# Fitting a minibinder to cellulose synthase operon protein C

The target is cellulose synthase operon protein C from Enterobacteriaceae, or possibly one domain of it: MLNLARKKPADAEQVYAYGLYMSGNGQDQAALTHLAALPASQWTDNIRELDTRLRSDQVIAQANRLRDGGQETQAIALLKQAARIRAHSLDAG

The starting design is a minibinder of 67 residues: MSNMTPSERKARLKIIQLIVFLFRKIQRKSGTPSPEAVIKLSKALQSMDRDTLWDILEKLLDKLDAM

The two are predicted to dock like this:
């Protein structure tokens, strides 16, 4: 776990690169956990974008599991919630 | 890595599956089923990037709510 005294740009770049690697291997939850270990004050736009993408992908996977299990109303409700969150996070403000 | 990994490609396909699901649900509610329209949509979606697919998904959710 990184020490707060070691807040360097190189640490953020390394975290992003490894997060991308884990995501490319289908390890989305591990990638999210890895990003979360970096203090929020060190998050870059690339890290925020990756985090948003990974969380969105998890919601899509869950909606498909609900649909496949016959829970269509729940799948639609989940997608509506996710669409609201995505739209809010993409606002320029 | 390329600009789309195998994992990211699978994630795109899952969005496409949900888009097709919502589109068919809208057709059923409007009484206008068209297998040809579903095939055309499915083909068009295959070339779209992830953000465009999300935008389409959101529009279909809005349309379904309006019905």
């Amino acid at each position: 776990m990184l020490n707060l005294a070691r807040k360097k740009p190189a640490d953020a770049e390394q975290v992003y690169a490894y997060g991308l690697y884990m995501s490319g291997n289908g390890q989305d939850q591990a990638a999210l956990t890895h990003l979360a270990a970096l203090p929020a004050s060190q998050w870059t736009d690339n890290i925020r974008e990756l985090d948003t993408r990974l969380r969105s992908d998890q919601v899509i996977a869950q909606a498909n599991r609900l649909r496949d299990g016959g829970q269509e109303t729940q799948a639609i409700a989940l997608l509506k919630q996710a669409a609201r969150i995505r739209a809010h996070s993409l606002d320029a403000g | 890595m390329s600009n789309m990994t195998p994992s990211e490609r699978k994630a795109r396909l899952k969005i496409i599956q949900l888009i097709v699901f919502l589109f068919r649900k809208i057709q059923r509610k409007s009484g206008t089923p068209s297998p040809e329209a579903v095939i055309k949509l499915s083909k068009a979606l295959q070339s779209m990037d992830r953000d465009t697919l999300w935008d389409i998904l959101e529009k279909l959710l809005d349309k379904l709510d309006a019905m």

The site is mostly helical. The target's Ile60, Ile76 and Leu79 offer a hydrophobic surface, with Asn64 and the charged Asp57, Arg67, Glu72, Lys80 and Arg86 around it. The binder meets it with helices 1 and 3.

All structures and binding effects here come from computation rather than measurement. Every replacement is in the binder, and each mutant is compared with its parent, the best design so far.

## Helix 3 and the middle of helix 1

What happens with Asp55→Glu + Leu61→Trp, both in helix 3?

Result: Computed binding goes down sharply. Asp55 forms a salt bridge with target Arg86, which the longer Glu55 does not keep despite its identical charge. Trp61 retains leucine's contacts with target Leu79 and Lys80 and reaches Ala83, while binder Glu58 loses its contact with that alanine. Either replacement could be responsible, and neither is kept.

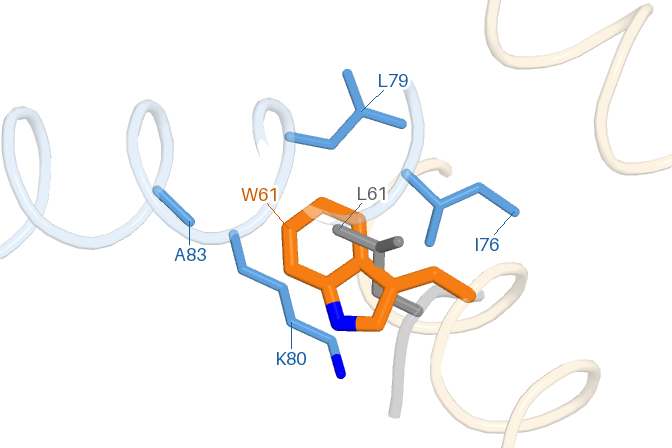
Leu61→Trp near target Leu79, Lys80 and Ala83, with the old side chain gray, the new one orange and target residues blue. Throughout, dashed lines are the polar contacts of just the one model drawn; some don't hold up in repeat predictions, and the text doesn't count them.

How does Gln17→Trp, in helix 1, fare?

Result: It is predicted to be tolerated, with no real gain, so the parent stays. Glutamine only grazes target Asn64 and Arg67, and the much larger indole ring does no more.

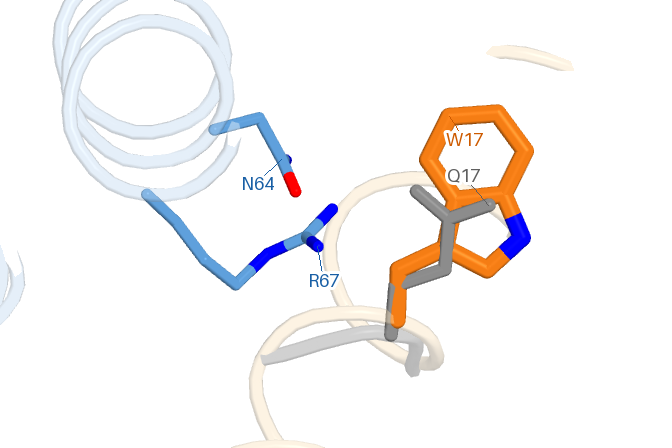
Gln17→Trp beside target Asn64 and Arg67.

What follows from Asp55→Glu + Glu58→Lys?

Result: The pair is predicted to be severely damaging. In the parent, both helix 3 acids pair with target Arg86, and Glu58 also rests against target Ala83. The mutant cannot be placed reliably on the target. Lysine may repel the arginine, though the longer acid at position 55 could also contribute.

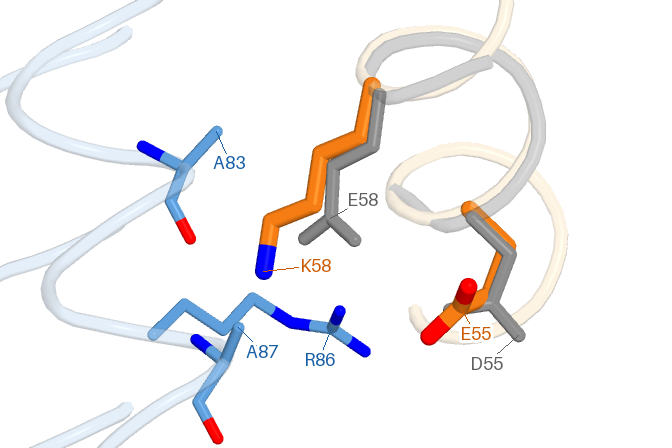
Asp55→Glu + Glu58→Lys laid onto the parent's pose, near target Ala83 and Arg86.

## Along both contact helices

What comes of Ser7→Gly + Trp54→Met, in helices 1 and 3 respectively?

Result: Computed binding goes up, and this mutant becomes the parent. Ser7's hydrogen bond to the backbone of target Gly24's neighbour, Ser23, gives way to a backbone-to-backbone bond with Gly24 itself. Met54 keeps tryptophan's contacts with target Ile60 and Arg86 but not Ser56 or Ala83. Binder Arg50 now hydrogen-bonds to that serine, while nearing the like-charged target Arg86, and binder Leu22 meets target Leu79. Smaller residues may let the helices settle better, but the credit cannot be divided.

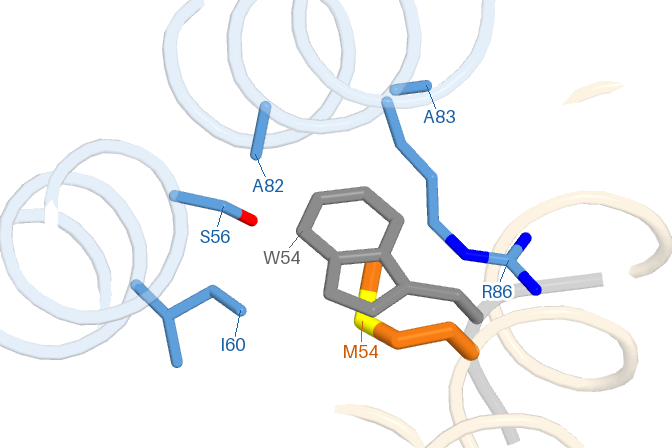
Trp54→Met among target Ser56, Ile60, Ala83 and Arg86.

Where does Phe21→Leu + Met54→Ile lead?

Result: Computed binding goes down steeply, and no dependable bound structure emerges. The parent's Phe21, in helix 1, lies against target Arg67, Glu72 and Ile76, while its Met54 touches target Ile60 and Arg86. Losing the flat ring, or swapping flexible methionine for branched isoleucine, could spoil the fit.

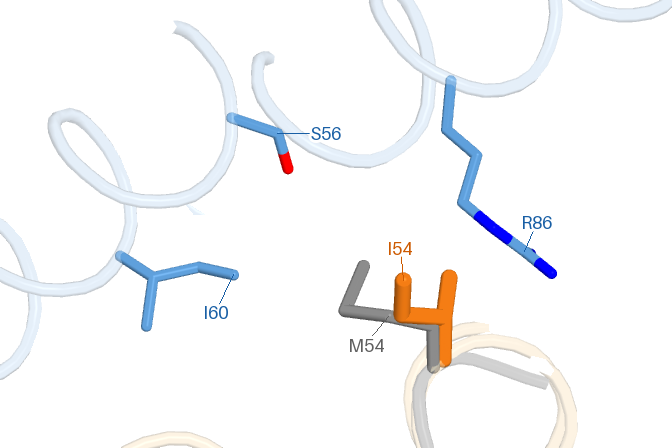
Met54→Ile laid onto the parent's pose, near target Ile60 and Arg86.

What does Gln17→Asn do?

Result: Computed binding is essentially unchanged, and Gln17 is retained. Both amides merely brush target Asn64 and Arg67. Elsewhere, target Arg86 loses its salt bridge to binder Asp51 but also its unfavorable closeness to binder Arg50, changes that may offset each other.

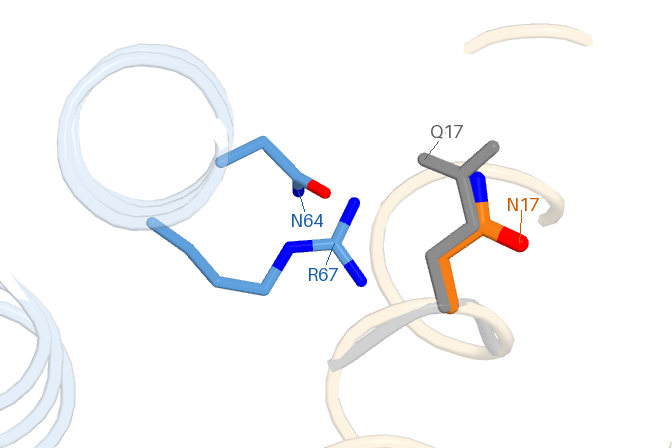
Gln17→Asn beside target Asn64 and Arg67.

How does helix 1 respond to Lys14→Gly + Phe21→Ser?

Result: The combination is predicted to be highly damaging, leaving the binding mode uncertain. Lys14 touches target Ala61 and makes a backbone hydrogen bond to target Asn64. Glycine removes that side chain and tends to loosen helices, while serine offers little of the surface that Phe21 presents to target Arg67 and Ile76. Both losses may matter.

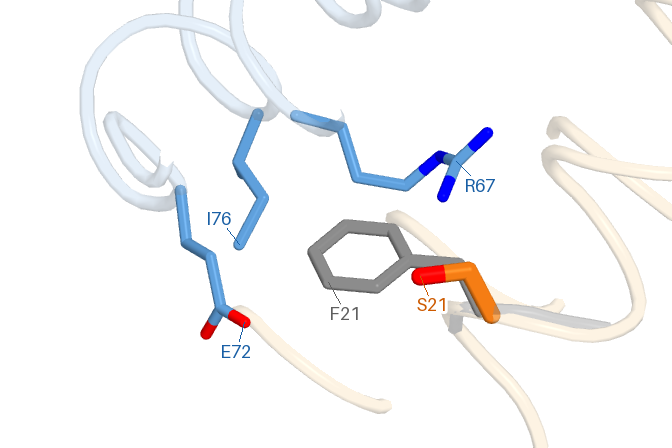
Phe21→Ser laid onto the parent's pose, near target Arg67, Glu72 and Ile76.

What should we expect of Gly7→Asn + Leu57→Ala?

Result: Computed binding goes down, and the binder sits differently on the target. Gly7's backbone bond to target Gly24 disappears, as does the contact between Leu57, in helix 3, and target Leu79. Neither new residue finds a lasting partner, so the shift may reflect lost anchors on both helices.

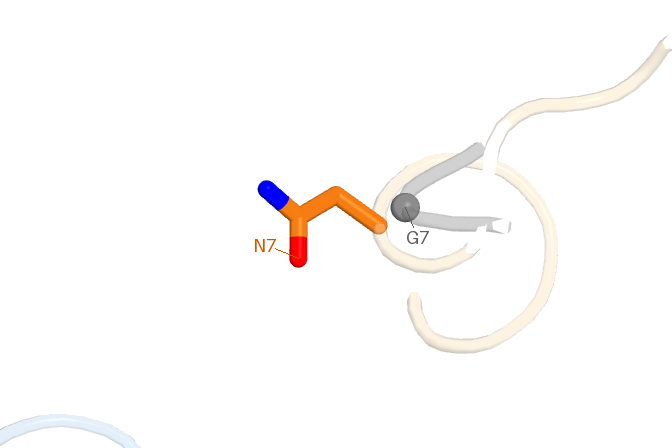
Gly7→Asn, with the parent laid onto the mutant's pose and no target residue near enough to draw.

And Phe21→Tyr + Met54→Ala?

Result: This mutant is predicted to be damaging. Tyr21 still lies against target Arg67 and Glu72 and adds a hydrogen bond to the glutamate, but it leaves target Ile76. Ala54 keeps target Arg86 and loses Ile60. Binder Leu18 and Arg50 also part from target Ala63 and Ser56, respectively. The new polar bond apparently cannot repay these losses.

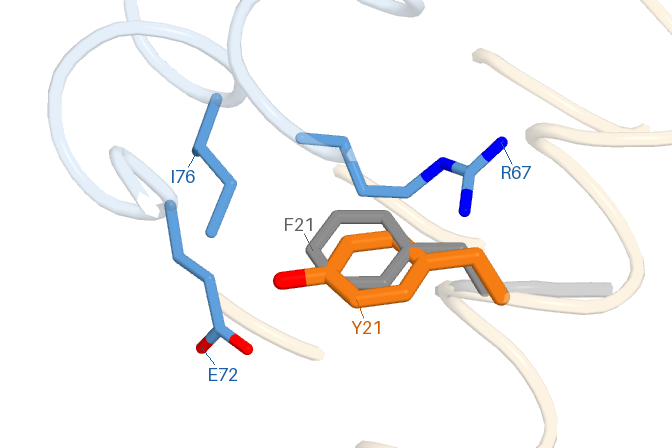
Phe21→Tyr beside target Arg67, Glu72 and Ile76.

## The target-facing side of helix 1

What is the effect of Lys14→Glu + Phe21→Leu?

Result: Computed binding goes down by a wide margin. The mutant reverses a charge beside target Ala61 and removes the ring that meets target Arg67, Glu72 and Ile76. Its own contacts are too uncertain to read, and the two effects cannot be separated.

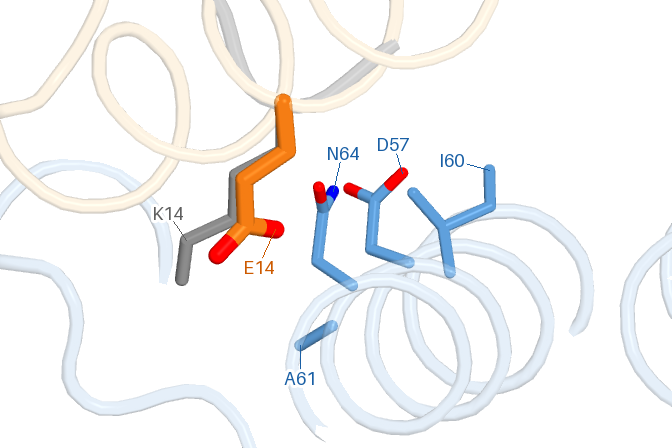
Lys14→Glu laid onto the parent's pose, near target Asp57, Ala61 and Asn64.

How about the adjacent pair Lys14→Tyr + Ile15→Val?

Result: Together they are predicted to be very damaging, and the complex cannot be modelled with confidence. Tyrosine may be too bulky where lysine meets target Ala61 and Asn64. Valine, a carbon smaller than isoleucine, may also cover target Ile60 less well.

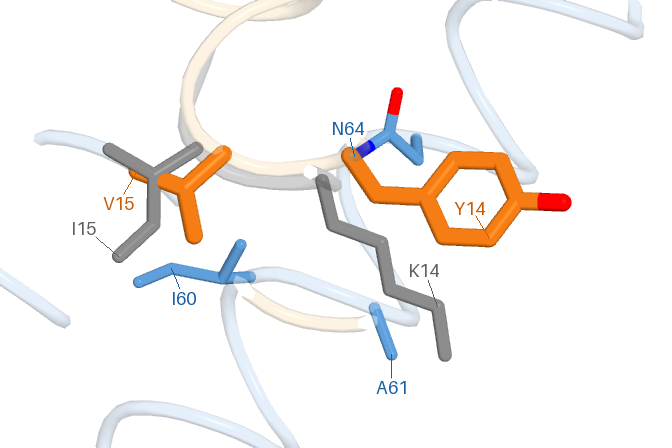
Lys14→Tyr + Ile15→Val laid onto the parent's pose, near target Ile60, Ala61 and Asn64.

What does Leu22→Arg do on its own?

Result: Computed binding goes down drastically, with no trustworthy placement of the binder. Leu22 makes a hydrophobic contact with target Leu79. Arginine would bring a long, charged side chain to that nonpolar surface, where shedding its surrounding water is probably costly.

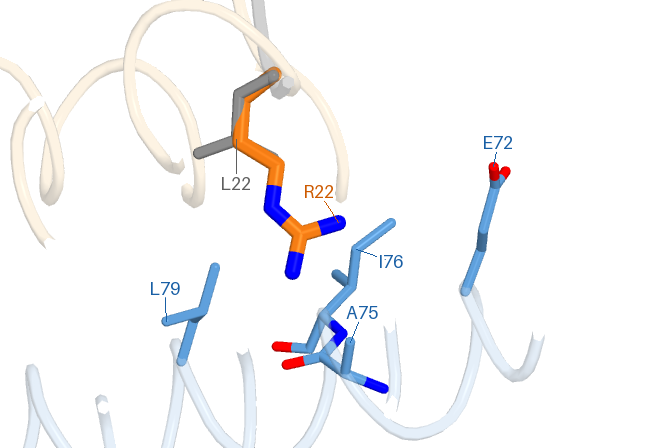
Leu22→Arg laid onto the parent's pose, near target Glu72, Ile76 and Leu79.

## The early turns of helices 3 and 1

What happens when helix 3 receives Arg50→Tyr + Asp51→Trp?

Result: The exchange is predicted to be damaging. Tyr50 touches and hydrogen-bonds to target Arg53 and Asp57, and Trp51 spreads across target Glu49, Thr52, Arg53 and Arg86, hydrogen-bonding to the glutamate. Gone, however, are the salt bridges from Arg50 to target Asp57 and from Asp51 to target Arg86. The binder also lets go of target Gly24 and Ala61. The aromatic contacts seem to be worth less than what they displace.

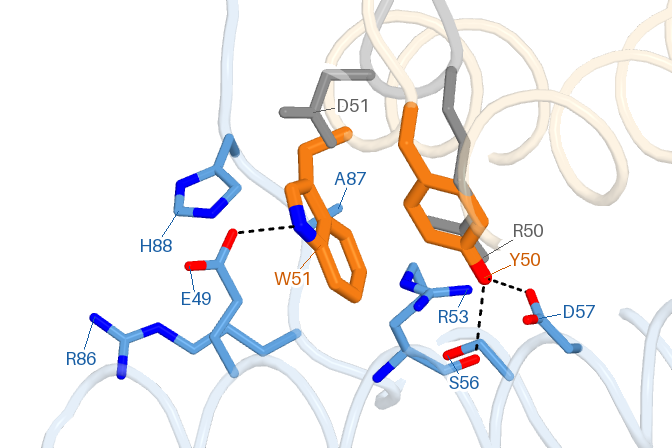
Arg50→Tyr + Asp51→Trp among target Glu49, Arg53, Asp57 and Arg86.

How does Pro6→Lys + Lys14→Phe turn out?

Result: Computed binding goes down greatly, and no clear bound arrangement is found. Pro6 has only a glancing contact with target Gly24, whereas Lys14 engages target Ala61 and Asn64. A rigid ring could crowd that spot, although proline may also help shape the start of helix 1.

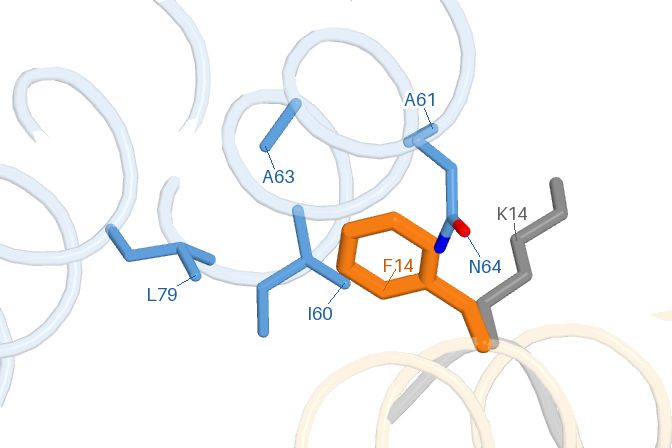
Lys14→Phe laid onto the parent's pose, near target Ile60, Ala61 and Asn64.

## Around target Leu79

What do Leu18→Tyr + Glu58→Trp bring?

Result: They are predicted to be strongly damaging, and the mutant's position on the target is unreliable. Leu18, in helix 1, nestles among target Ile60, Ala63, Asn64 and Leu79, where tyrosine may not fit. Tryptophan, meanwhile, cannot supply Glu58's salt bridge to target Arg86.

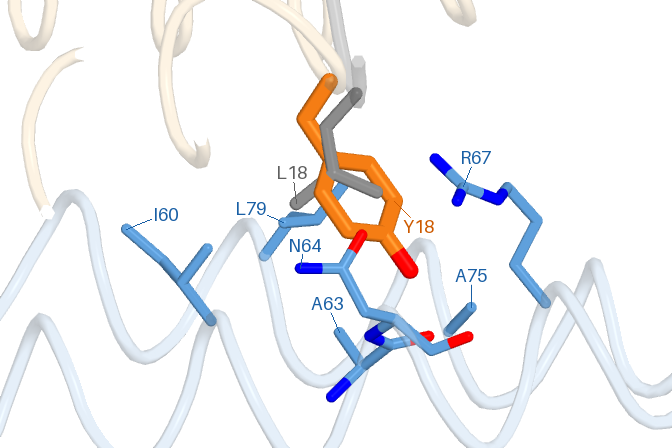
Leu18→Tyr among target Ile60, Ala63, Asn64 and Leu79.

What about Leu61→Asp?

Result: Computed binding goes down heavily. Leucine lies against target Leu79 and Lys80. Aspartate might in principle pair with the lysine, but no convincing complex appears. This helix 3 position probably depends on nonpolar contact that a short, charged side chain cannot provide.

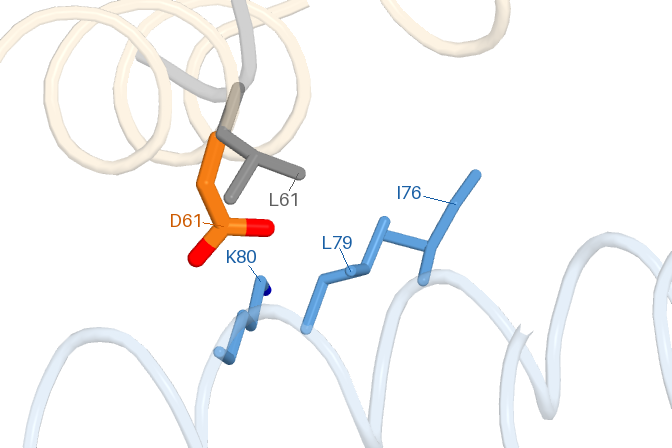
Leu61→Asp near target Ile76, Leu79 and Lys80.

How does the binder take Thr5→Val + Leu22→Phe?

Result: The mutant is predicted to be damaging. Thr5, in a loop, touches target Gly24, whereas valine only skims target Leu20 and Arg53, and binder Gly7 loses its backbone bond too. Phe22 keeps target Leu79 and, along with binder Leu61, gains target Ile76, but binder Phe21 and Lys25 lose that isoleucine. The larger ring may win its contact at its neighbours' expense.

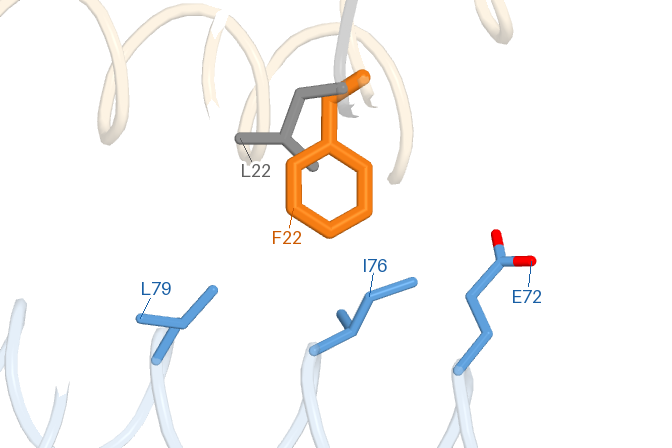
Leu22→Phe near target Glu72, Ile76 and Leu79.

## Facing target Arg67 and Asn64

What does Phe21→Leu do alone?

Result: It is predicted to be severely damaging, with no well-defined complex. Leucine is hydrophobic too, but apparently cannot replace a flat ring spanning target Arg67, Glu72 and Ile76. Because this replacement suffices for a large loss, the earlier mutants containing it say little about Met54→Ile or Lys14→Glu.

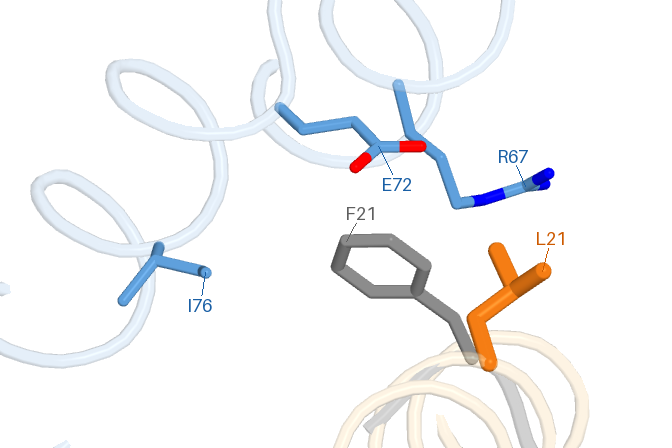
Phe21→Leu laid onto the parent's pose, near target Arg67, Glu72 and Ile76.

And what does Lys14→Asn do alone?

Result: It is predicted to be advantageous and is carried forward. Asn14 keeps the contact with target Ala61 and hydrogen-bonds to target Asn64, where lysine used its backbone. Binder Gln17 now bonds to that asparagine too, and binder Leu18 reaches target Arg67. A compact amide, able to donate and accept hydrogen bonds, plausibly suits this polar spot.

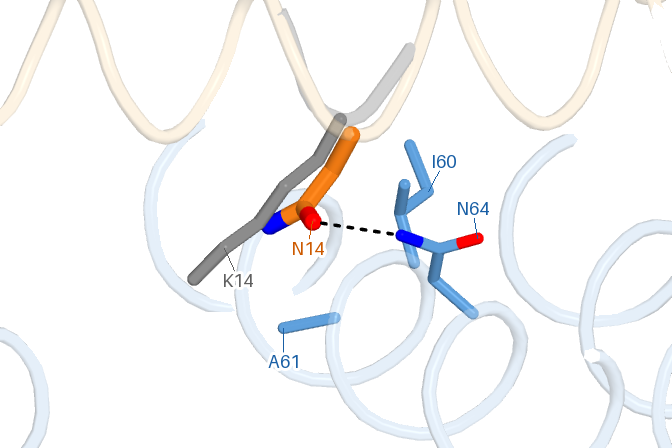
Lys14→Asn beside target Ile60, Ala61 and Asn64.

## The interface as a whole

The best design carries Ser7→Gly + Lys14→Asn + Trp54→Met. Its computed binding is far better than the starting design's, and its interface is modelled with confidence.

Its sequence is: MSNMTPGERKARLNIIQLIVFLFRKIQRKSGTPSPEAVIKLSKALQSMDRDTLMDILEKLLDKLDAM

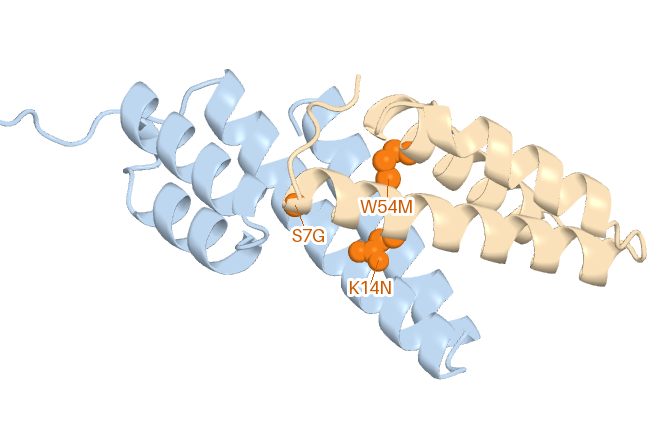
The final complex, with the target pale blue, the binder pale orange and side chains that differ from the start as orange spheres.

What, then, does this target want from a binder? The predictions favor a hydrophobic core over target Ile60, Ile76 and Leu79. Single replacements argue most clearly for the binder's aromatic Phe21 and nonpolar Leu22 and Leu61. Its Ile15, Leu18, Leu57 and flexible Met54 complete that surface, though they are only varied in pairs.

Around the core, the predictions favor matched polar partners: binder Asn14 and Gln17 for target Asn64, and a small Gly7 whose backbone meets target Gly24. Binder Asp51, Asp55 and Glu58 surround target Arg86 with negative charge. Further salt bridges join binder Arg50 to target Asp57, binder Lys25 and Arg28 to target Glu72, and binder Asp65 to target Lys80.

The predictions disfavor putting charge in place of the core leucines or removing the ring at position 21. Less directly, the paired replacements caution against bulky aromatics at binder positions 14 and 18, and against trading the salt bridges of helix 3 for larger side chains.